# A helical minibinder against a bacterial receiver protein

The target is a response regulator receiver protein from the Microgenomates group. Receiver domains typically take part in signaling by accepting a phosphoryl group on a conserved aspartate. The binder is an 85-residue minibinder made of helices.

Target sequence: MSNAALKDSGKKRVMAVDDDLGILEVIKIILEDKGYDVLAVADGRVVKKRVKDFLPEVILIDLWMSGMDGHEVTRELKKDSSTQHIPVVAISALSHGEKIAKEAGADDFLAKPFNIDDLIALVEKYLLKKQ

Starting design: MSEAEELLREIEEVLEKGAEKIEDIDRRVVYKLFKRIEKIAEEIGTERAKRLLKLIKKYKDELSPEAMYLILQYVAVFFRKVLRQ

Modelled complex:
């Protein structure tokens, strides 16, 4: 049992969505080292189903993916009353990525390449936020 | 200067190039670094070192420049912690 599990009676849940398997696995390891429960999803088409099963408290989603792009997934999550409350951080190397993320309804944006500390700070920002 | 200190400095040089332009990361340089990272991590033998080894071995030939950049950042964090002890 990790020390992180002792500090939080239930681990905060983070979903990471990216079809780049190397990035996806590194994000998973970084956030698990911080004590989060992380579900890695490589296919945008299954995200809504995985969200309903895993109940993430923040979603990190890459905007450029084969099949279904992250901005489309984000828009679908924000239109659905059962998922629209979940914070979505869009990640992109696209030159217009921040604008695309905002138009899709993303709550925040992280440009690739990114610093590990910035990733962690954004996740913490949305996991510690109270309404 | 220890082997880990020298390796950290070389990793940081690659990270500086990638921060300026991600396409400038040289795959051959990164591959050579990964071999050295694996050797040192095996010698350390901690659970975190084992996770690092698993990551590197699993993705050896399929990494995008962005993935290589992020992995090397994680390695640098790991080695900085080891060197402080």
């Amino acid at each position: 049992m990790s020390n992180a599990a002792l500090k939080d009676s239930g681990k905060k849940r983070v979903m990471a969505v990216d079809d780049d398997l190397g990035i996806l696995e590194v994000i998973k390891i970084i956030l698990e080292d911080k004590g989060y429960d992380v579900l890695a999803v490589a296919d945008g088409r299954v995200v809504k189903k995985r969200v309903k099963d895993f109940l993430p408290e923040v979603i990190l989603i890459d905007l450029w993916m084969s099949g279904m792009d992250g901005h489309e997934v984000t828009r679908e999550l924000k239109k659905d009353s059962s998922t629209q409350h979940i914070p979505v951080v869009a990640i992109s190397a696209l030159s217009h990525g921040e604008k695309i993320a905002k138009e899709a309804g993303a709550d925040d944006f992280l440009a690739k390449p990114f610093n590990i500390d910035d990733l962690i700070a954004l996740v913490e920002k949305y996991l510690l936020k109270k309404q | 200067m220890s082997e880990a200190e020298e390796l950290l400095r070389e990793i940081e040089e690659v990270l500086e190039k990638g921060a300026e332009k991600i396409e400038d990361i040289d795959r051959r340089v990164v591959y050579k670094l990964f071999k050295r990272i694996e050797k040192i991590a095996e010698e350390i033998g901690t659970e975190r070192a084992k996770r690092l080894l698993k990551l590197i071995k699993k993705y050896k030939d399929e990494l995008s420049p962005e993935a290589m950049y992020l992995i090397l950042q994680y390695v640098a964090v790991f080695f900085r912690k080891v060197l402080r002890q």

The binder lays its third and fourth helices against a target helix running roughly from Leu21 to Asp33, and against the nearby loop from Lys112 to Asn115. In the middle, the binder's Leu55, Leu70 and Ile71 meet a greasy strip that includes the target's Val26, Ile29 and Ile30. Around it, the binder's Arg48 and Arg51 form salt bridges with the target's Asp33 and Glu32. The binder's Gln73 hydrogen-bonds to the backbone of the target's Phe114 and Ile116, while its Ile22 and Tyr69 rest on Pro113.

Everything here is computed, not measured: structures are predicted, and each change in binding is a prediction model's score for the modelled interface.

## 1. Arg51Glu and Ile71Ala

The trial makes two replacements, Arg51Glu in helix 3 and Ile71Ala in helix 4, and the pair scores below the starting design, which remains the running best. Arg51 had paired with the target's Glu32 and covered Ile29; Glu51 instead sets one negative charge near another. Ala71 is too short to keep more than a glancing contact with the target's Val26. Both losses plausibly hurt, but the trial cannot divide the blame.

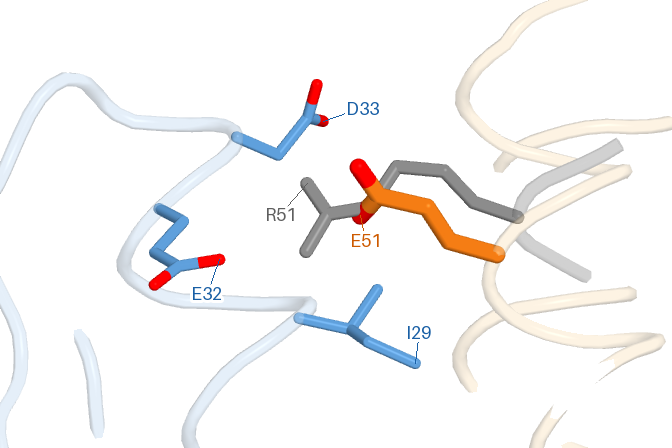
Arg51Glu beside the target's Ile29, Glu32 and Asp33, with the old side chain gray, the new one orange and the target's residues blue. Throughout, dashed lines are the polar contacts of just the one model drawn; the text goes by what most predictions agree on, which may be fewer bonds.

## 2. Gln73Phe

With Gln73Phe in helix 4, predicted affinity decreases sharply, and the running best is unchanged. Gln73 had hydrogen-bonded to the backbone of the target's Phe114 and Ile116. Phe73 still lies against Ile116 and adds Asn115, but its side chain cannot form hydrogen bonds of that kind. Their loss is the likely reason, since greasy contact is not what went missing.

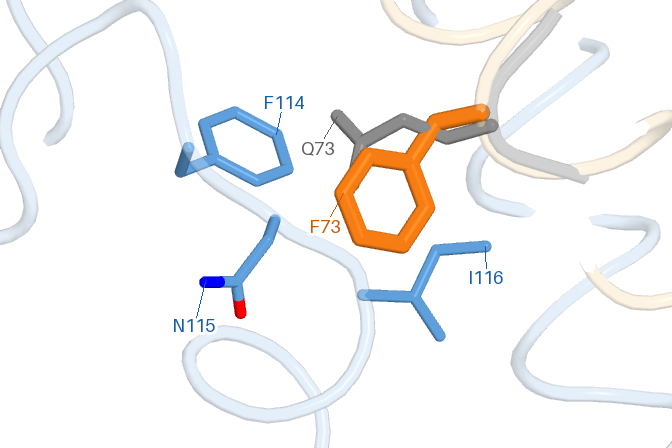
Gln73Phe beside the target's Phe114, Asn115 and Ile116.

## 3. Arg48Gln and Leu55Lys

Two helix 3 replacements, Arg48Gln and Leu55Lys, are together predicted to bind worse than the running best, so neither is kept. Gln48 still touches the target's Asp33 but no longer offers it a positive charge. Lys55 gains a salt bridge with the target's Glu25 and loses Val26. Nearby, the binder's Arg51 lets go of both Ile29 and Glu32. Putting a charge into a greasy patch may be costly, though this pairing does not isolate it.

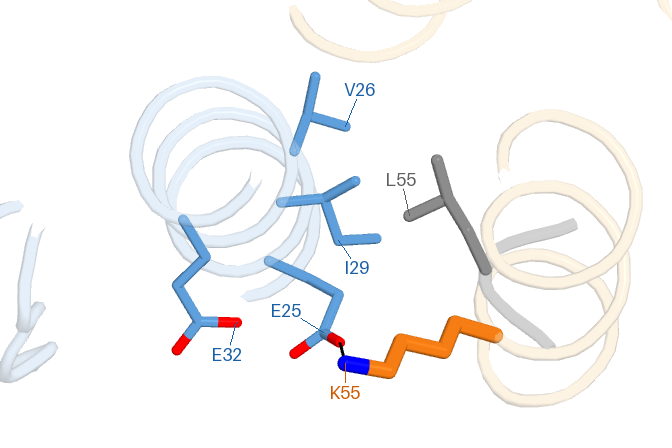
Leu55Lys beside the target's Glu25, Val26, Ile29 and Glu32.

## 4. Arg51Lys

Arg51Lys leaves the score about level with the running best, which stays as it was. The positive charge is retained, yet Lys51 only grazes the target's Ile29 and Glu32, where Arg51 had packed and formed a salt bridge. The weaker contacts would suggest a loss, so they do not explain the even result.

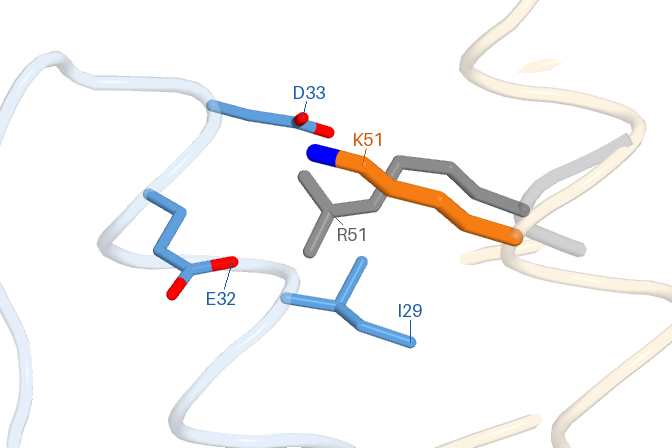
Arg51Lys beside the target's Ile29, Glu32 and Asp33.

## 5. Ala41Leu and Arg48Gln

Ala41Leu in helix 2 joins Arg48Gln in helix 3, and this pair scores above the starting design. Both replacements are carried forward in the new running best. Residue 41 has no steady contact with the target before or after. Gln48 gives up the salt bridge with the target's Asp33 but still packs against it, and the binder's Tyr74 now also reaches Ile116. The contacts do not show which replacement helps; Leu41 could act only indirectly.

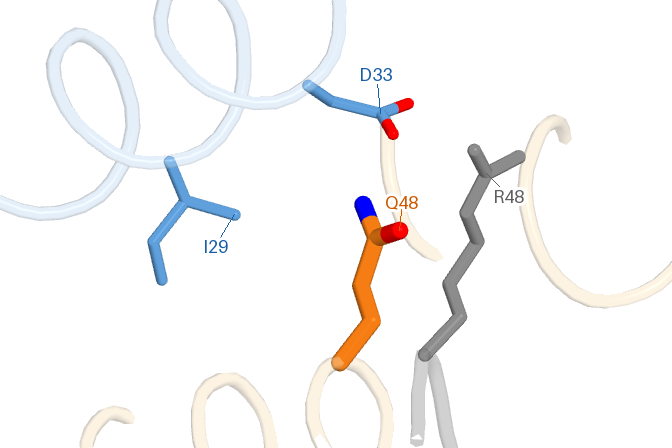
Arg48Gln beside the target's Ile29 and Asp33.

## 6. Ala67Ser

Ala67Ser, near the start of helix 4, is computed to be unfavorable, and the running best stands. Ala67 rests on the target's Gly22; Ser67 hydrogen-bonds to Asp20 instead. The gain of a polar contact does not pay, perhaps because this close-packed spot suits a small greasy side chain better than a hydroxyl.

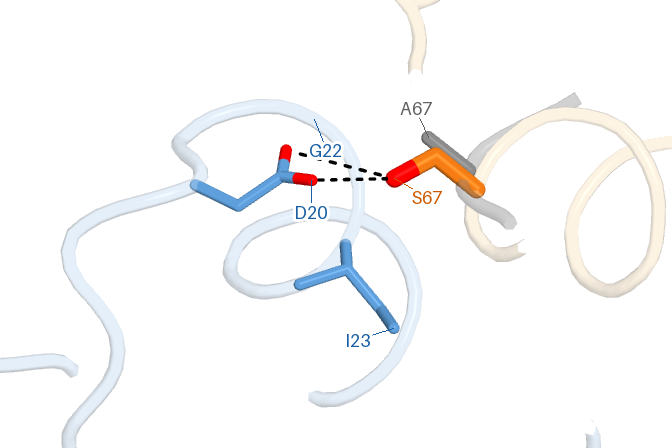
Ala67Ser beside the target's Asp20, Gly22 and Ile23.

## 7. Arg51His and Leu55Met

The helix 3 replacements Arg51His and Leu55Met together score far below the running best, and both are dropped. Met55 keeps Leu55's contacts with the target's Glu25, Val26 and Ile29. His51 still covers Ile29 but loses the salt bridge with Glu32, a plausible part of the cause. Even so, the lost salt bridge hardly accounts for so large a drop, and neither replacement was tried alone here.

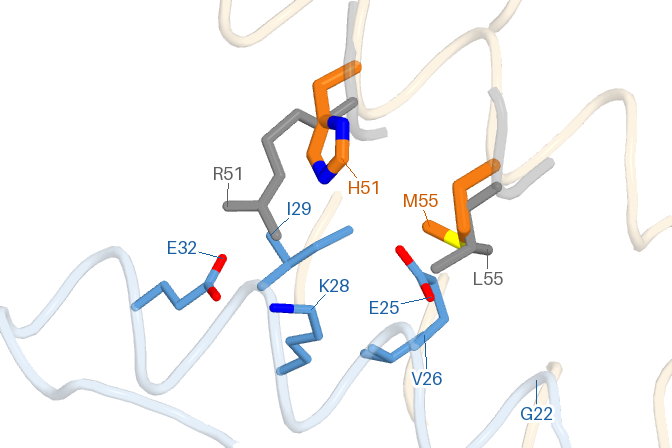
Leu55Met and Arg51His beside the target's Gly22, Glu25, Val26, Lys28, Ile29 and Glu32.

## 8. Tyr69Lys

Tyr69Lys in helix 4 is predicted to bind worse than the running best, which is retained. Both side chains lie against the target's Pro113, so the listed contact survives. What changes is its character: an aromatic ring gives way to a flexible, charged chain, probably a poorer partner for proline.

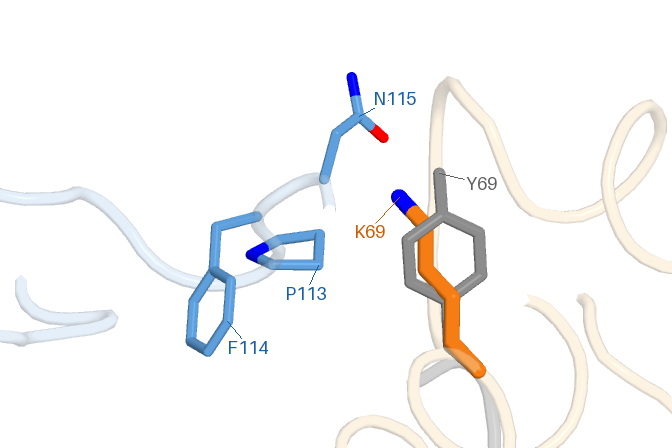
Tyr69Lys beside the target's Pro113, Phe114 and Asn115.

## 9. Gln48Met and Ala67Val

Here Gln48Met in helix 3 is combined with Ala67Val in helix 4, and predicted affinity decreases; the running best does not change. Met48 adds contact with the target's Ile29, and Val67 adds Ile23. Elsewhere, the binder's Ser64 loses its hydrogen bond to Asp20, and Leu70 pulls away from Ile30 and Ile116. The extra bulk at 67 may be what disturbs this packing, but the pair leaves that open.

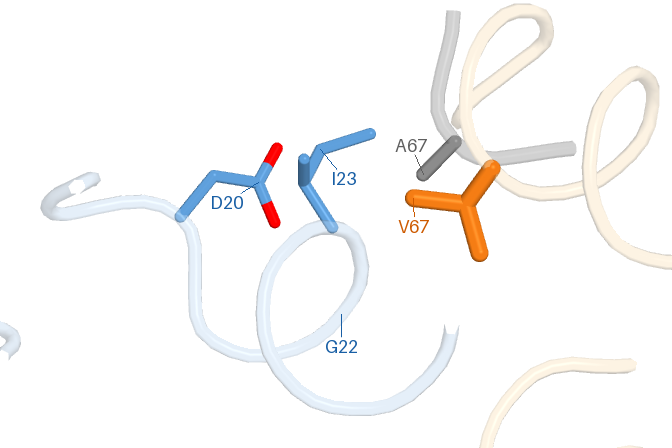
Ala67Val beside the target's Asp20, Gly22 and Ile23.

## 10. Tyr59Arg and Tyr74Glu

Replacing two tyrosines, Tyr59Arg in helix 3 and Tyr74Glu in helix 4, gives a score about equal to the running best, so neither is adopted. Arg59 gains a salt bridge with the target's Glu25 and still touches Leu21. Glu74 loses the hydrogen bond to Asp33 and places a like charge near it. A gain at one position may offset a loss at the other, but only separate trials could show that.

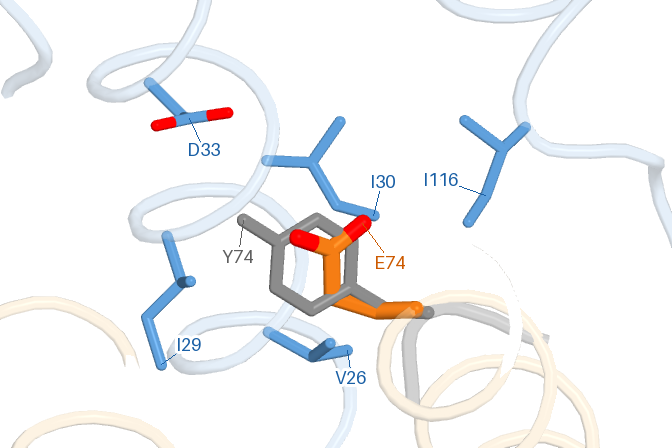
Tyr74Glu beside the target's Val26, Ile29, Ile30, Asp33 and Ile116.

## 11. Leu55Lys

Leu55Lys, now alone and in a binder that already carries Gln48, scores below the running best and is not kept. Lys55 again forms a salt bridge with the target's Glu25 and touches Ile29, but loses Val26. The binder's Arg51 also drops Ile29 and Glu32. With no second replacement to blame, the result suggests that one new salt bridge does not repay the lost greasy contact.

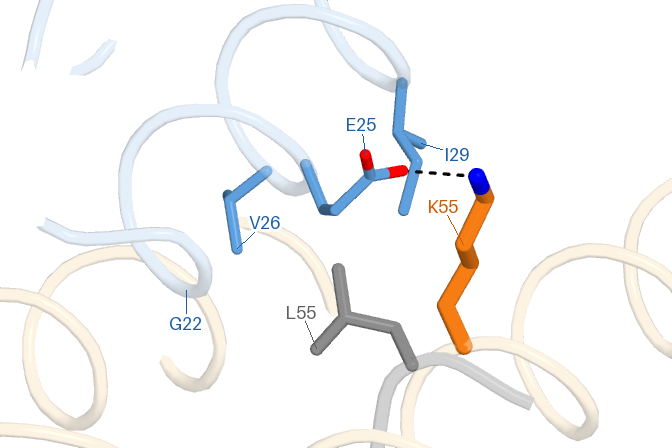
Leu55Lys beside the target's Gly22, Glu25, Val26 and Ile29.

## 12. Gln73Arg

Gln73Arg is computed to be unfavorable, leaving the running best in place. Arg73 hydrogen-bonds to the target's Asn115 and packs against Ile116, but the hydrogen bonds to the backbone of Phe114 and Ile116 are gone. The binder's Leu70 and Tyr74 lose contacts too. As with Phe73, the missing backbone hydrogen bonds are a likely cause.

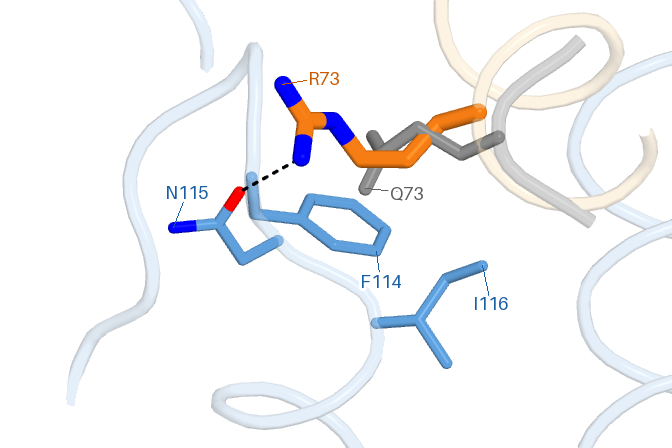
Gln73Arg beside the target's Phe114, Asn115 and Ile116.

## 13. Leu63Arg

With Leu63Arg, in the loop before helix 4, the design scores far below the running best and is set aside. Leu63 only grazes the target's Gly22, and Arg63 has no steady contact at all. Meanwhile, the binder's Arg51 and Lys58 gain salt bridges with Asp33 and Glu25. The contacts do not explain so large a loss.

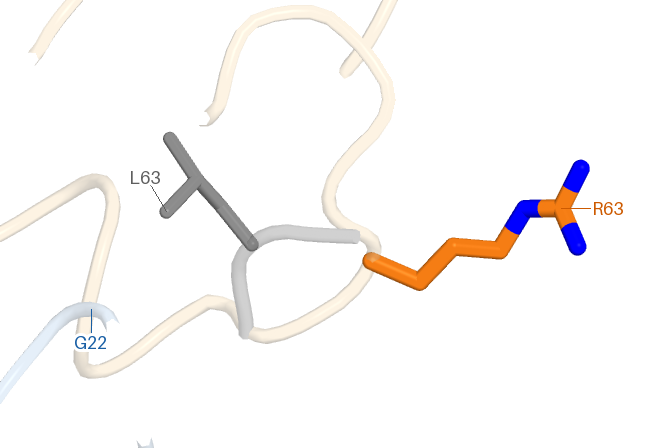
Leu63Arg beside the target's Gly22.

## 14. Ile22Val and Ala67Leu

Ile22Val, in a loop, and Ala67Leu, in helix 4, are together predicted to bind far worse than the running best, which survives intact. Val22 still packs on the target's Pro113. Leu67 reaches Ile23 as well as Gly22, but the binder's Ser64 again loses Asp20, while Leu70 and Tyr74 give up contacts. Excess size at 67 is a reasonable suspect, though not an isolated one.

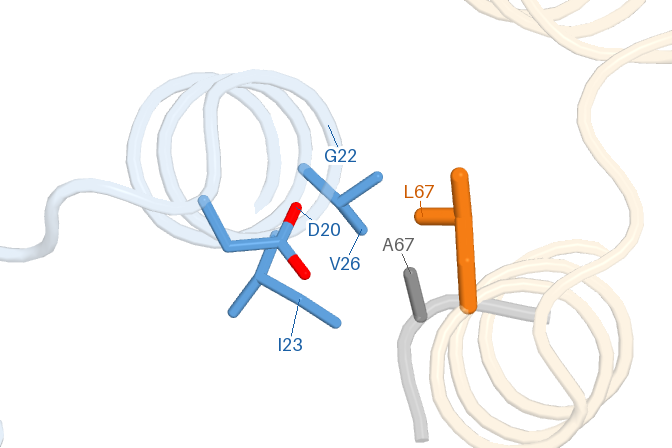
Ala67Leu beside the target's Asp20, Gly22, Ile23 and Val26.

## 15. Leu55Phe

Leu55Phe in helix 3 scores above the running best and is carried forward with Leu41 and Gln48. Phe55 keeps Leu55's contacts with the target's Glu25, Val26 and Ile29, and adds Gly22. The binder's Ala67 also reaches Ile23. A larger, still greasy side chain probably covers this patch more fully, even though the binder's Arg51 now sits near the like-charged Lys28.

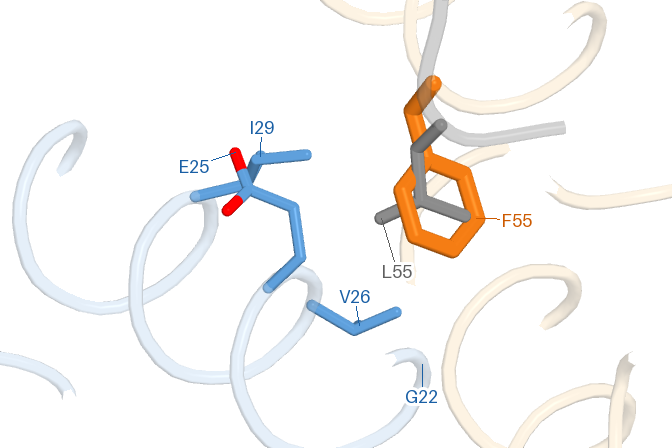
Leu55Phe beside the target's Gly22, Glu25, Val26 and Ile29.

## 16. Gly18Val and Lys81Arg

Gly18Val in helix 1 and Lys81Arg in helix 4 leave the predicted affinity about the same, and the running best is kept. Val18 loses a glancing contact with the target's Pro113. Arg81 preserves the salt bridge with Asp33, as expected when one positive side chain replaces another.

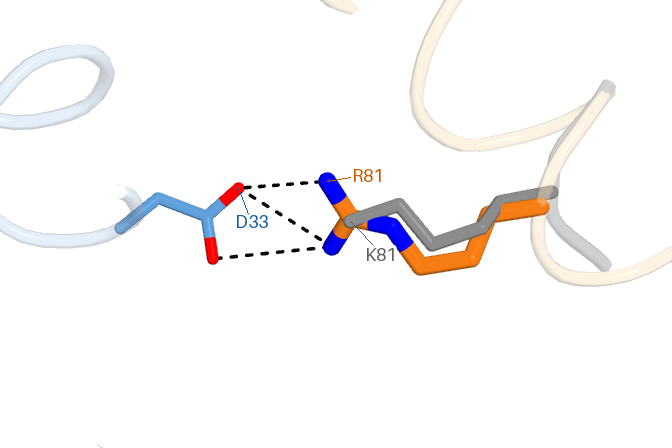
Lys81Arg beside the target's Asp33.

## 17. Glu23Pro and Val77Lys

Glu23Pro, in a loop, and Val77Lys, in helix 4, together score below the running best, so neither is kept. Residue 23 has no steady target contact in either form. Lys77 gains a salt bridge with the target's Asp117 and packs on Ile116, while the binder's Lys81 loses its salt bridge with Asp33. That exchange may offer little net gain, but the contacts do not settle which replacement hurts.

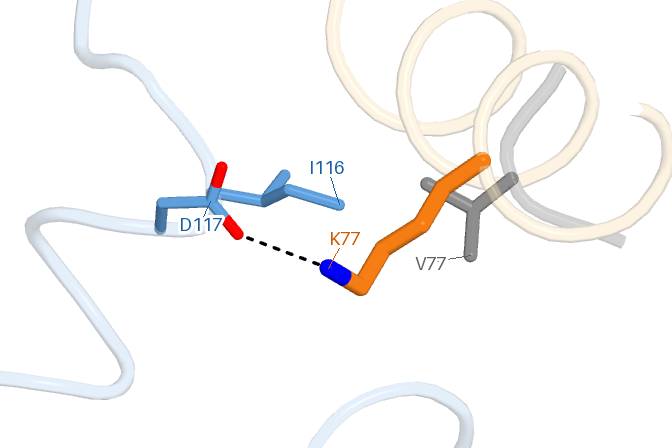
Val77Lys beside the target's Ile116 and Asp117.

## The final design

The overall best is the running best from trial 15, which carries Ala41Leu, Arg48Gln and Leu55Phe. It is predicted to bind far better than the starting design.

Final design: MSEAEELLREIEEVLEKGAEKIEDIDRRVVYKLFKRIEKILEEIGTEQAKRLLKFIKKYKDELSPEAMYLILQYVAVFFRKVLRQ

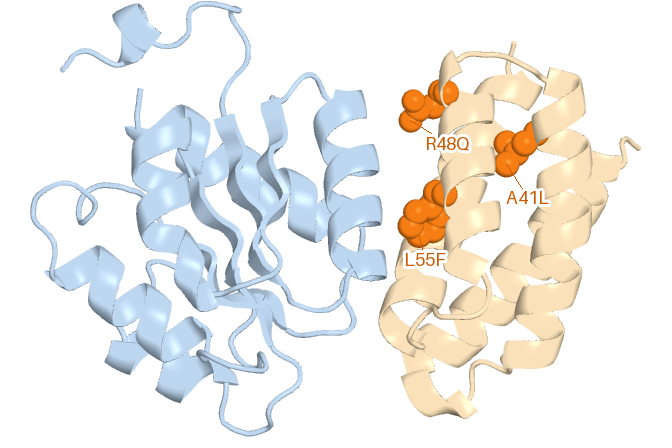
The whole final complex, with the target pale blue, the binder pale orange, and the side chains that differ from the start shown as orange spheres.

## What this target wants from a binder

The predictions favor a large greasy side chain at binder position 55, over the target's Val26 and Ile29. Phenylalanine scores above leucine there, and lysine falls short even with a salt bridge to Glu25. Methionine was tried only beside Arg51His, so its own effect is unknown.

At 73, they favor glutamine, which holds the backbone of the target's Phe114 and Ile116; neither phenylalanine nor arginine replaces it well. At 67, against Gly22, alanine is preferred to serine, and the larger valine and leucine appear only in losing pairs. Tyrosine suits 69, facing Pro113, better than lysine does. Leucine is worth keeping at 63, although its contacts do not say why.

Near the target's acidic Glu32 and Asp33, positive charge is reasonable but not always essential. Lysine matches arginine at 51, while the losses with glutamate and histidine came in pairs. Glutamine at 48 belongs to a winning pair, its own share unknown. What the predictions most clearly advise against is trading greasy cover at 55, or the backbone hydrogen bonds at 73, for a new polar or charged contact.